# A nanobody against a Copia-like N-terminal domain

The target was a retrotransposon Copia-like N-terminal domain-containing protein from the Heliantheae alliance.

Target sequence: MAKDDIPDPSASKPNPLHPAYSVSNIQTKIRVLDGSKVTYSSWVTLFRLHLLAYKVLDHITGAPPPIATSPDLPCWQELDALVLQWIYSTVSDELLNRILAPNTIAYTAWSKLEKIFLSNKKA

Starting nanobody, numbered sequentially along the chain: DVQLQESGGGLVQAGGSLRLSCAASGSISDFYAMGWWRQAPGKEREFVARINSLGRTALADSVKGRFTISIDSAENTLALQMNRLKPEDTAVYYCFAIENGAYWGQGTQVTVSS

A model of the two together, with the target as the first chain:
Amino acid sequence: MAKDDIPDPSASKPNPLHPAYSVSNIQTKIRVLDGSKVTYSSWVTLFRLHLLAYKVLDHITGAPPPIATSPDLPCWQELDALVLQWIYSTVSDELLNRILAPNTIAYTAWSKLEKIFLSNKKA
Amino acid sequence: DVQLQESGGGLVQAGGSLRLSCAASGSISDFYAMGWWRQAPGKEREFVARINSLGRTALADSVKGRFTISIDSAENTLALQMNRLKPEDTAVYYCFAIENGAYWGQGTQVTVSS
Repeated sequence: MAKDDIPDPSASKPNPLHPAYSVSNIQTKIRVLDGSKVTYSSWVTLFRLHLLAYKVLDHITGAPPPIATSPDLPCWQELDALVLQWIYSTVSDELLNRILAPNTIAYTAWSKLEKIFLSNKKA
Repeated sequence: DVQLQESGGGLVQAGGSLRLSCAASGSISDFYAMGWWRQAPGKEREFVARINSLGRTALADSVKGRFTISIDSAENTLALQMNRLKPEDTAVYYCFAIENGAYWGQGTQVTVSS
């Protein structure tokens, strides 16, 4: 439409951006997990706090994405890509080589890390 | 691609039990999570239960104590045991699995009559 007689508040202003989009450099906030200097437990604790603060904690709980026909899927996919990038950007090169995969979601990368560090835990 | 097929739905009286199964085309040991969501007529899909690759489970508050989620490695299936069923449990139940990406089954109808 060339113009509107009564402005729609959501159409005349951008919707508030999800807070996760404001994160520009994750490495200033989360140290790189290597399993020694930065342990898995400390990385998980700080990473979870970051996800909670930026409203994307649900991306690492094993909740499935919205279904293909949902209008929420595109936004969810963008947020999931941010979380996935944050995981990949805050692990060592060695860990990255072990978990990197095309066409994946954040929960899968998160779960691969969990299995690496917790699969041999006996005590 | 992973294909999921639910079975075990049907009509049951309130207070009764049903056991749902979800068969996967690939090995269940390759999944990072599997679970069940349900959708009642006119409502959005809602979470029911999930089990992850470490065996940790989560259930919705509305089904805790009545539903049990489990994996049968020998049959390569996910199961949902549903006890003390209520009319409000009536829904289409969808299996999901997470491997590299996420996959959904086609759904199975559960109807609980009073």

Every structure and binding outcome here was predicted by computer, not measured.

## CDR2 and the target helix

The first candidate made two mutations in the binder's CDR2, S53G and R56S. S53 had only grazed target K115, while R56 formed a salt bridge with target E114. As far as binding went, the pair was predicted to be about neutral, and the starting design remained the parent. Neither new residue held a contact, though binder F47 now met target A63. The salt bridge seemed dispensable, at least in this combination.

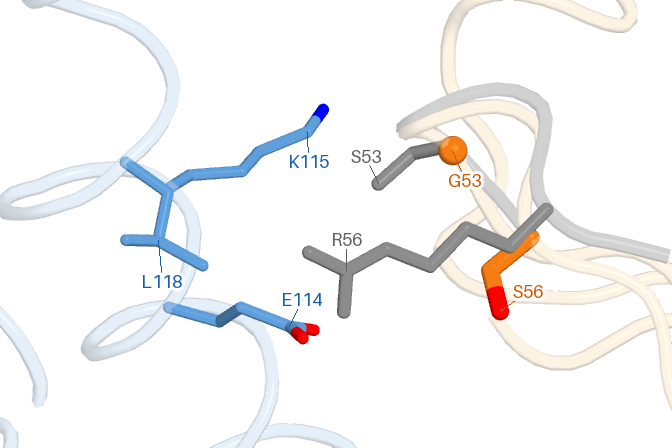
R56S and S53G near target E114, K115 and L118, with old side chains gray, new ones orange and target residues blue. These views use one predicted model apiece and draw its polar contacts as dashes; the description keeps to bonds found in a majority of the models.

Next came Y32T, L54V and F96H. Y32, in CDR1, had lain along the target helix against Y107, T108, S111, K112 and K115. L54 touched target E114, and F96, in CDR3, rested on target P64. Relative to the parent, these mutations greatly weakened the predicted association. The complex could not be modelled reliably. Shrinking two side chains and making another more polar may have removed too much packing at once.

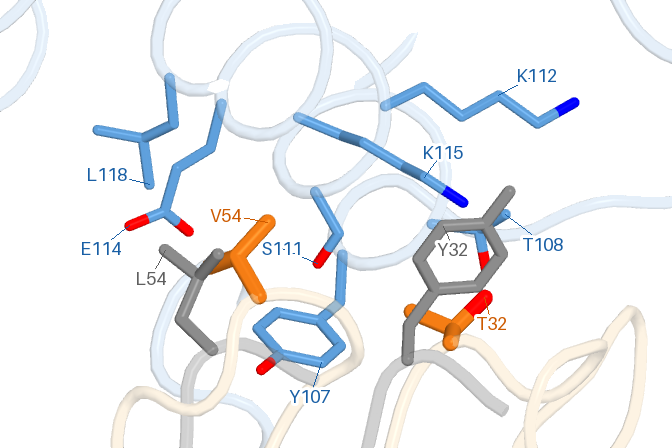
Y32T and L54V beside the target helix from Y107 to L118.

Then L54F was paired with G101Q. The leucine had touched only target E114, and G101, in CDR3, had no lasting contact. This variant was predicted to bind better and became the parent. F54 reached target E114, K115 and L118, while Q101 lay against target N103 and hydrogen-bonded to its backbone. Both larger side chains found more surface, so either could have supplied the gain.

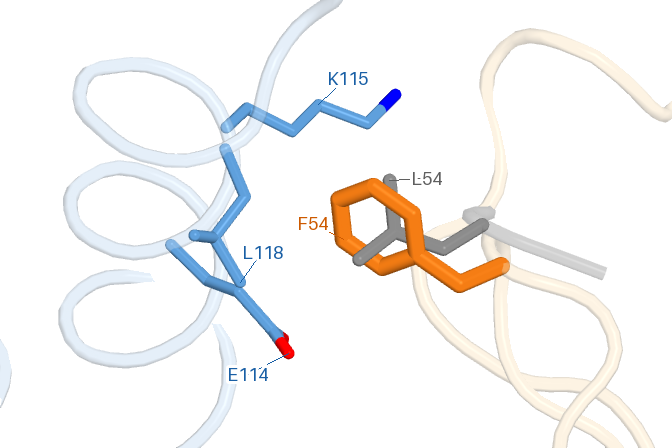
L54F with target E114, K115 and L118.

## CDR1 and CDR3 contacts

The following candidate combined Y32T, F54Y and N100Q. Y32 and F54 had covered the target helix, with Y32 also making a backbone hydrogen bond to Y107. In CDR3, N100 hydrogen-bonded to target T104 and the backbone of P102 and N103. In simulations, the variant bound far less favorably than the parent.

T32 hydrogen-bonded to target T108 but reached only that residue and Y107. Y54 kept just K115, and Q100 merely leaned on N103. Binder R45 and I98 also lost target I67 and G62, respectively. Glutamine was probably too long for the asparagine's bonding geometry, but all three sites had lost contacts.

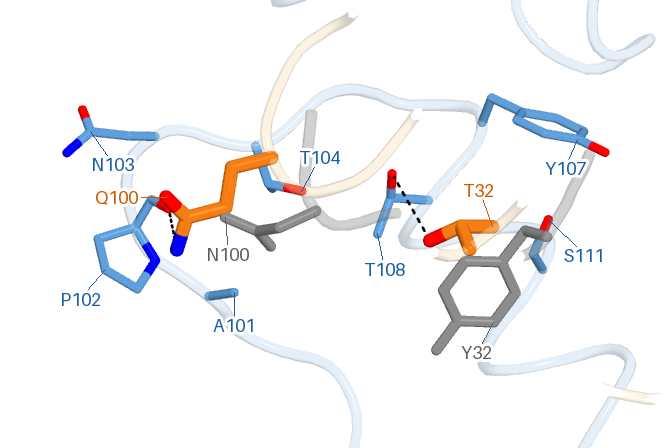
N100Q and Y32T with target A101 to T104, Y107, T108 and S111.

R56F and I98V were tried together. R56 had paired with target E114, and I98, in CDR3, sat against target G62 and Y107. The mutations sharply weakened predicted affinity, leaving no dependable model of the complex. Since losing the salt bridge had been tolerated earlier, the shorter valine or the bulky new ring seemed the likelier cause.

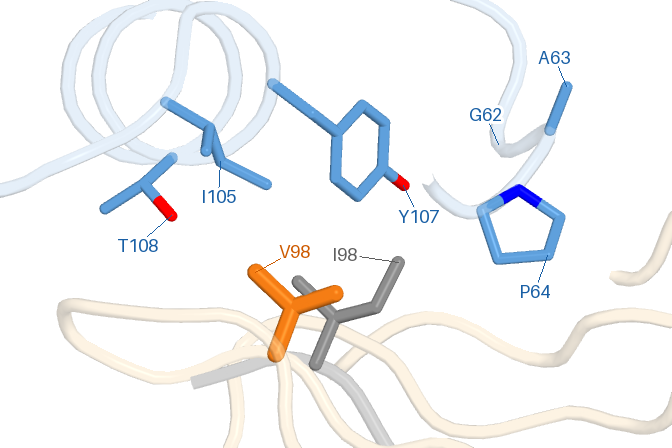
I98V among target G62, A63, P64, I105, Y107 and T108.

## In and around CDR1 and CDR2

M34T in CDR1 came with T57I in CDR2, and neither original residue had a persistent target contact. The binder bearing them was predicted to perform like the parent, which was retained. The replacements made no lasting contacts either, consistent with the lack of effect.

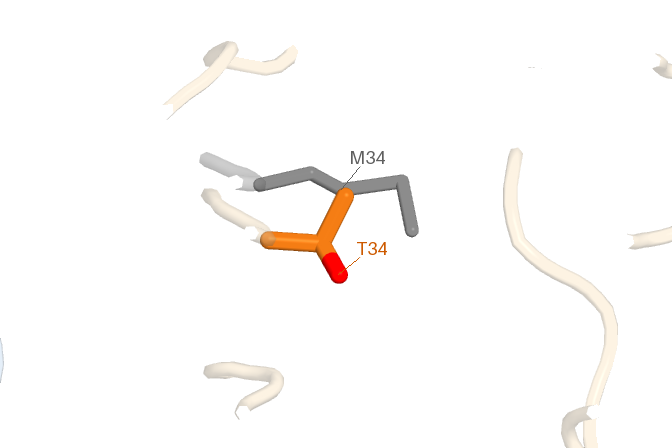
M34T, with no target residue close enough to be drawn.

M34T then returned with G55D and A58E in CDR2, again at positions with no stable hold on the target. For predicted binding, this set was beneficial, and all three mutations were carried forward. None of the new residues engaged the target, so contacts did not explain the gain. Added negative charge or a change in loop shape might have contributed.

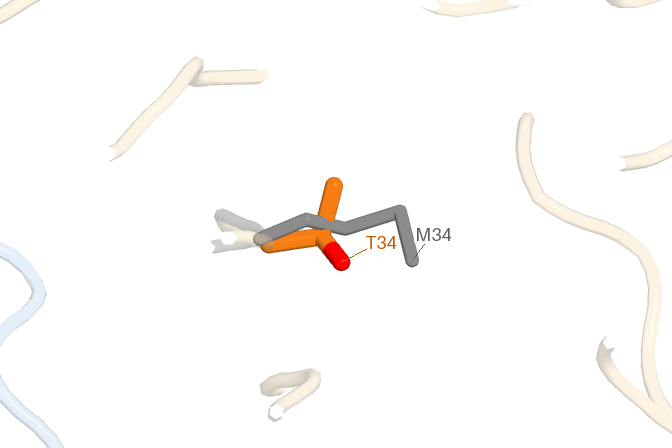
M34T, with no target residue within drawing range.

Another candidate carried Y32W, R50Y and E99S. Y32 had spanned the target helix, and R50, in CDR2, touched target G62 and hydrogen-bonded to the backbone of T61. The backbone of E99, in CDR3, bonded to target T108. Compared with the parent, the computed association was much weaker, and no trustworthy arrangement emerged. The new rings may have fitted poorly, although the serine could not be ruled out.

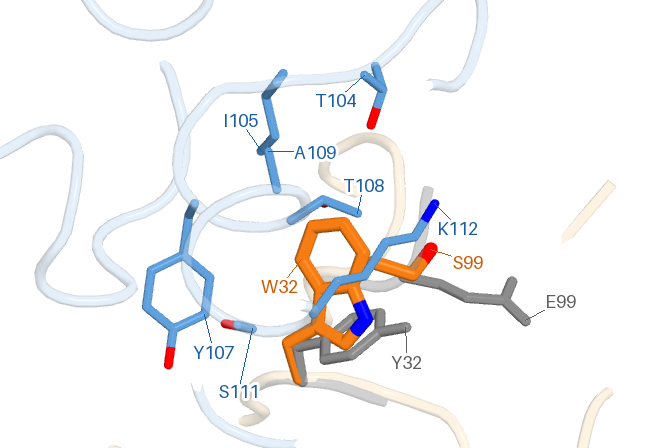
Y32W and E99S laid onto the earlier design's pose, near target T104, I105 and Y107 to K112.

## CDR3 and the loop before the helix

F54G and N100G removed two side chains. F54 had covered target E114, K115 and L118, and N100 had bonded along target P102 to T104. The variant was predicted to bind worse.

G54 lost its hold on the helix, while G100 made backbone hydrogen bonds with target T104, I105 and T108. Binder N52 gained bonds to target T61 and Y107, and E99 lost its bond to T108. Apparently the new bonds could not make up for the missing side chains.

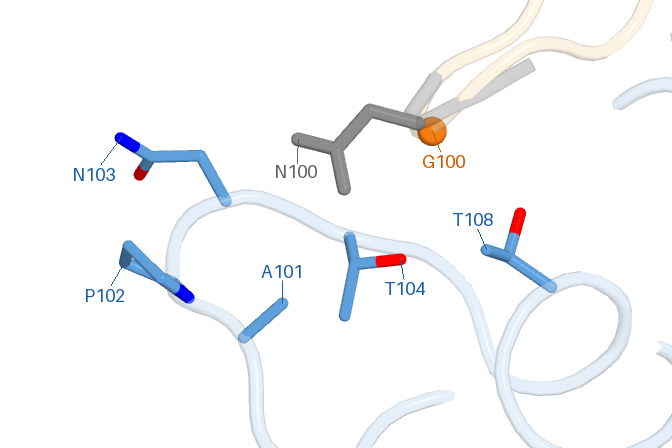
N100G with target A101 to T104 and T108.

R50I was then combined with N100T. Both old side chains had bonded to target backbone, R50 at T61 and N100 at P102 and N103. The modelled complex was less favorable than the parent's. I50 still touched target G62, and T100 still touched T104, with backbone bonds to T104 and T108. However, the bonds to T61, P102 and N103 were gone, suggesting that this exposed backbone needed well-placed polar partners.

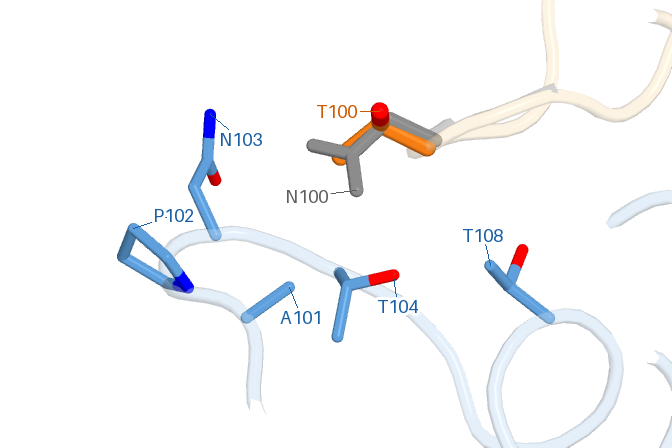
N100T beside target A101 to T104 and T108.

N100T appeared again with F54Y and E99P. In the parent, F54 lay on the helix, E99's backbone bonded to target T108, and N100 held the preceding loop. Predicted affinity dropped steeply. Y54 touched only target E114, P99 had no stable contact, and T100 made only backbone bonds to T104 and T108. Proline lacks an amide hydrogen and restricts the backbone, so it may have compounded the other losses.

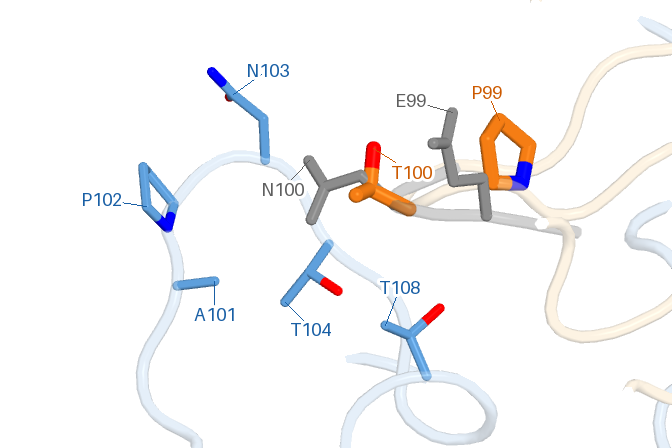
N100T and E99P near target A101 to T104 and T108.

## The helix and its neighbors

F54L and E99L changed the ring against target E114, K115 and L118 and the residue whose backbone bonded to T108. The binder bearing them underperformed the parent in the predictions. L54 kept target E114 and L118, and L99 kept the backbone bond. Yet neighboring N100 lost its bond to target P102 and its side-chain grip on T104, so the leucine at 99 may have unsettled CDR3.

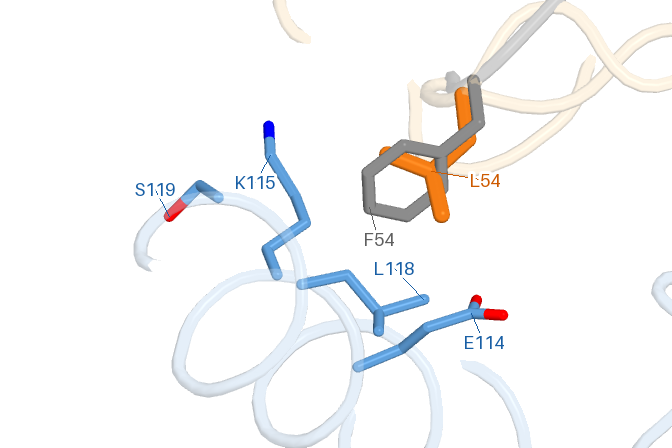
F54L with target E114, K115, L118 and S119.

F54L was also paired with T57I, changing the same ring and a threonine with no lasting contact. The predicted effect on binding was about neutral, and the parent stayed. L54 again met target E114 and L118, while I57 remained unengaged. Leucine therefore seemed adequate at 54, which pointed toward E99L as the previous candidate's problem.

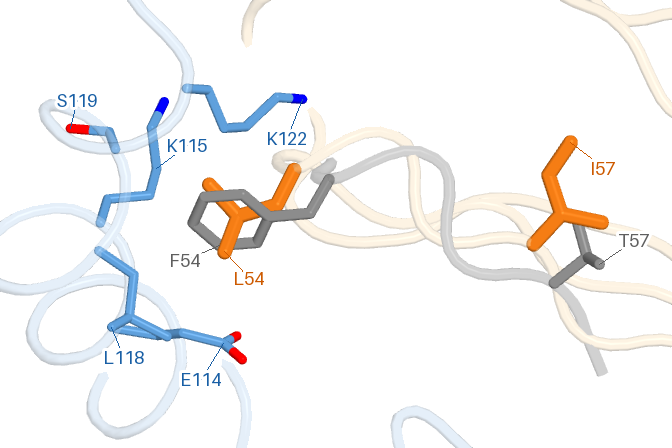
F54L and T57I with target E114, K115, L118, S119 and K122.

## CDR3 and the proline-rich loop

T57I was next joined by A102G. T57 had no regular partner, whereas A102, in CDR3, rested on target P65. The pair strengthened the predicted association and gave a new parent.

I57 still made no steady contact, and G102 only brushed target P65 and I105. However, binder W104 gained a hydrogen bond to the backbone of P65, and N100 gained a backbone bond to target T108. Glycine may have let CDR3 settle more closely. Both earlier candidates containing T57I had been neutral, making A102G the likelier contributor, though it was never tested alone.

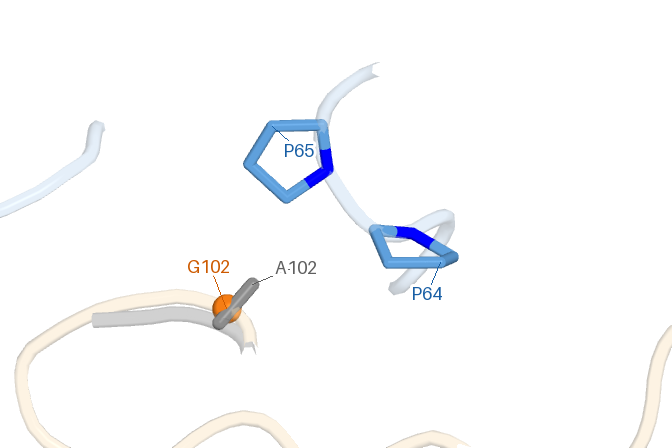
A102G beside target P64 and P65.

Y32Q and D55Q changed the tyrosine spanning the target helix and an aspartate without a steady contact. This variant was expected to bind worse. Q32 hydrogen-bonded to target T108 and kept Y107 and S111, but missed K112 and K115, while Q55 stayed unengaged. Binder I98 picked up target I105, but E99, N100 and Q101 each lost a contact. The ring's broad coverage probably mattered, though losing the negative charge might have too.

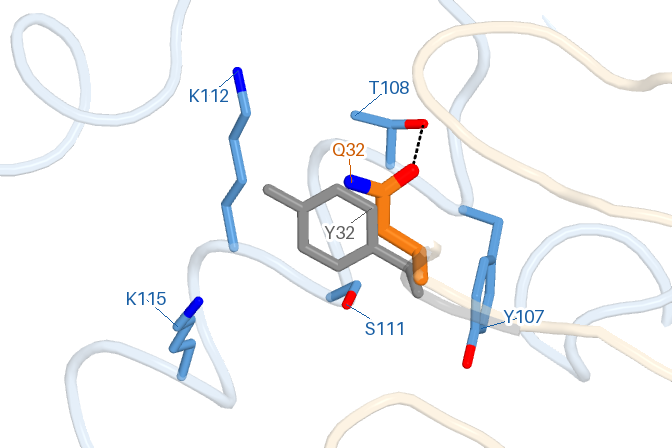
Y32Q with target Y107, T108, S111, K112 and K115.

F96P and G102L replaced the ring on target P64 and the glycine skimming P65 and I105. In simulations, this variant bound much less favorably, with no credible placement on the target. Proline may have removed packing and distorted the strand entering CDR3, while leucine may have crowded a tight space.

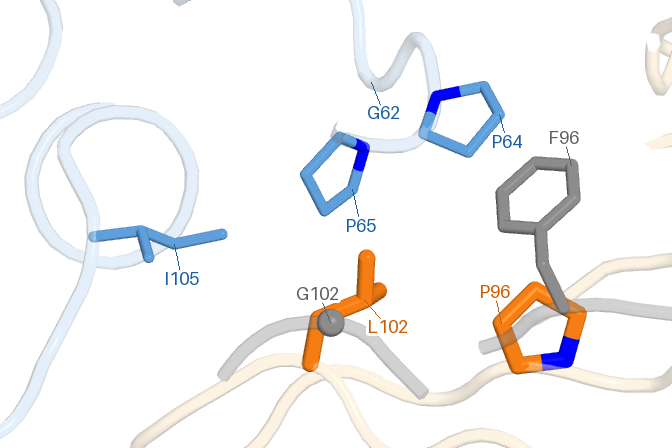
G102L and F96P near target G62, P64, P65 and I105.

## What the target wants

The best design was the candidate that added T57I and A102G. It also carried M34T, L54F, G55D, A58E and G101Q, and was predicted to bind far better than the start, with a confidently modelled interface.

Final sequence: DVQLQESGGGLVQAGGSLRLSCAASGSISDFYATGWWRQAPGKEREFVARINSFDRIELADSVKGRFTISIDSAENTLALQMNRLKPEDTAVYYCFAIENQGYWGQGTQVTVSS

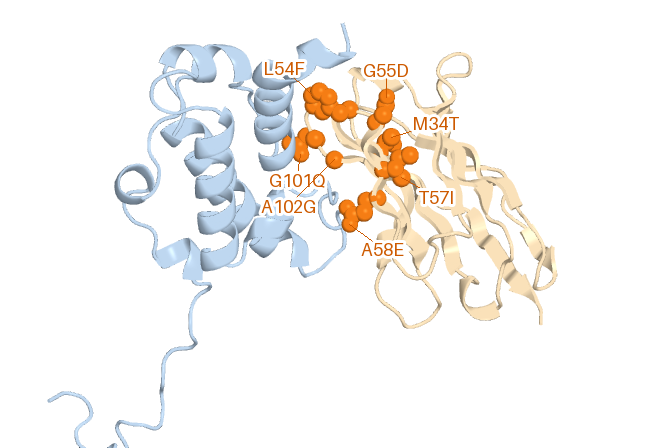
The final complex, with the target pale blue, the binder pale orange and side chains differing from the start as orange spheres.

On the target helix, the predictions favored tyrosine at binder position 32 and phenylalanine or leucine at 54, while R56's salt bridge looked optional. On the loop before the helix, they favored short, polar N100 and accompanying Q101, supported by E99's backbone bond to target T108. Along target T61 to I67, they favored hydrogen bonding from R50 and packing by F96 and I98, beside the untested framework contacts W37, R45 and W104. Glycine suited position 102.

The predictions argued against replacing Y32, R50 or N100, trimming I98, putting tyrosine or glycine at 54, proline at 96 or 99, or leucine at 99 or 102. Because mutations always came in groups, these cautions remained inferences. Overall, the predictions favored broad nonpolar packing on the helix and prolines, with closely fitted hydrogen bonds to the target's exposed loop backbone.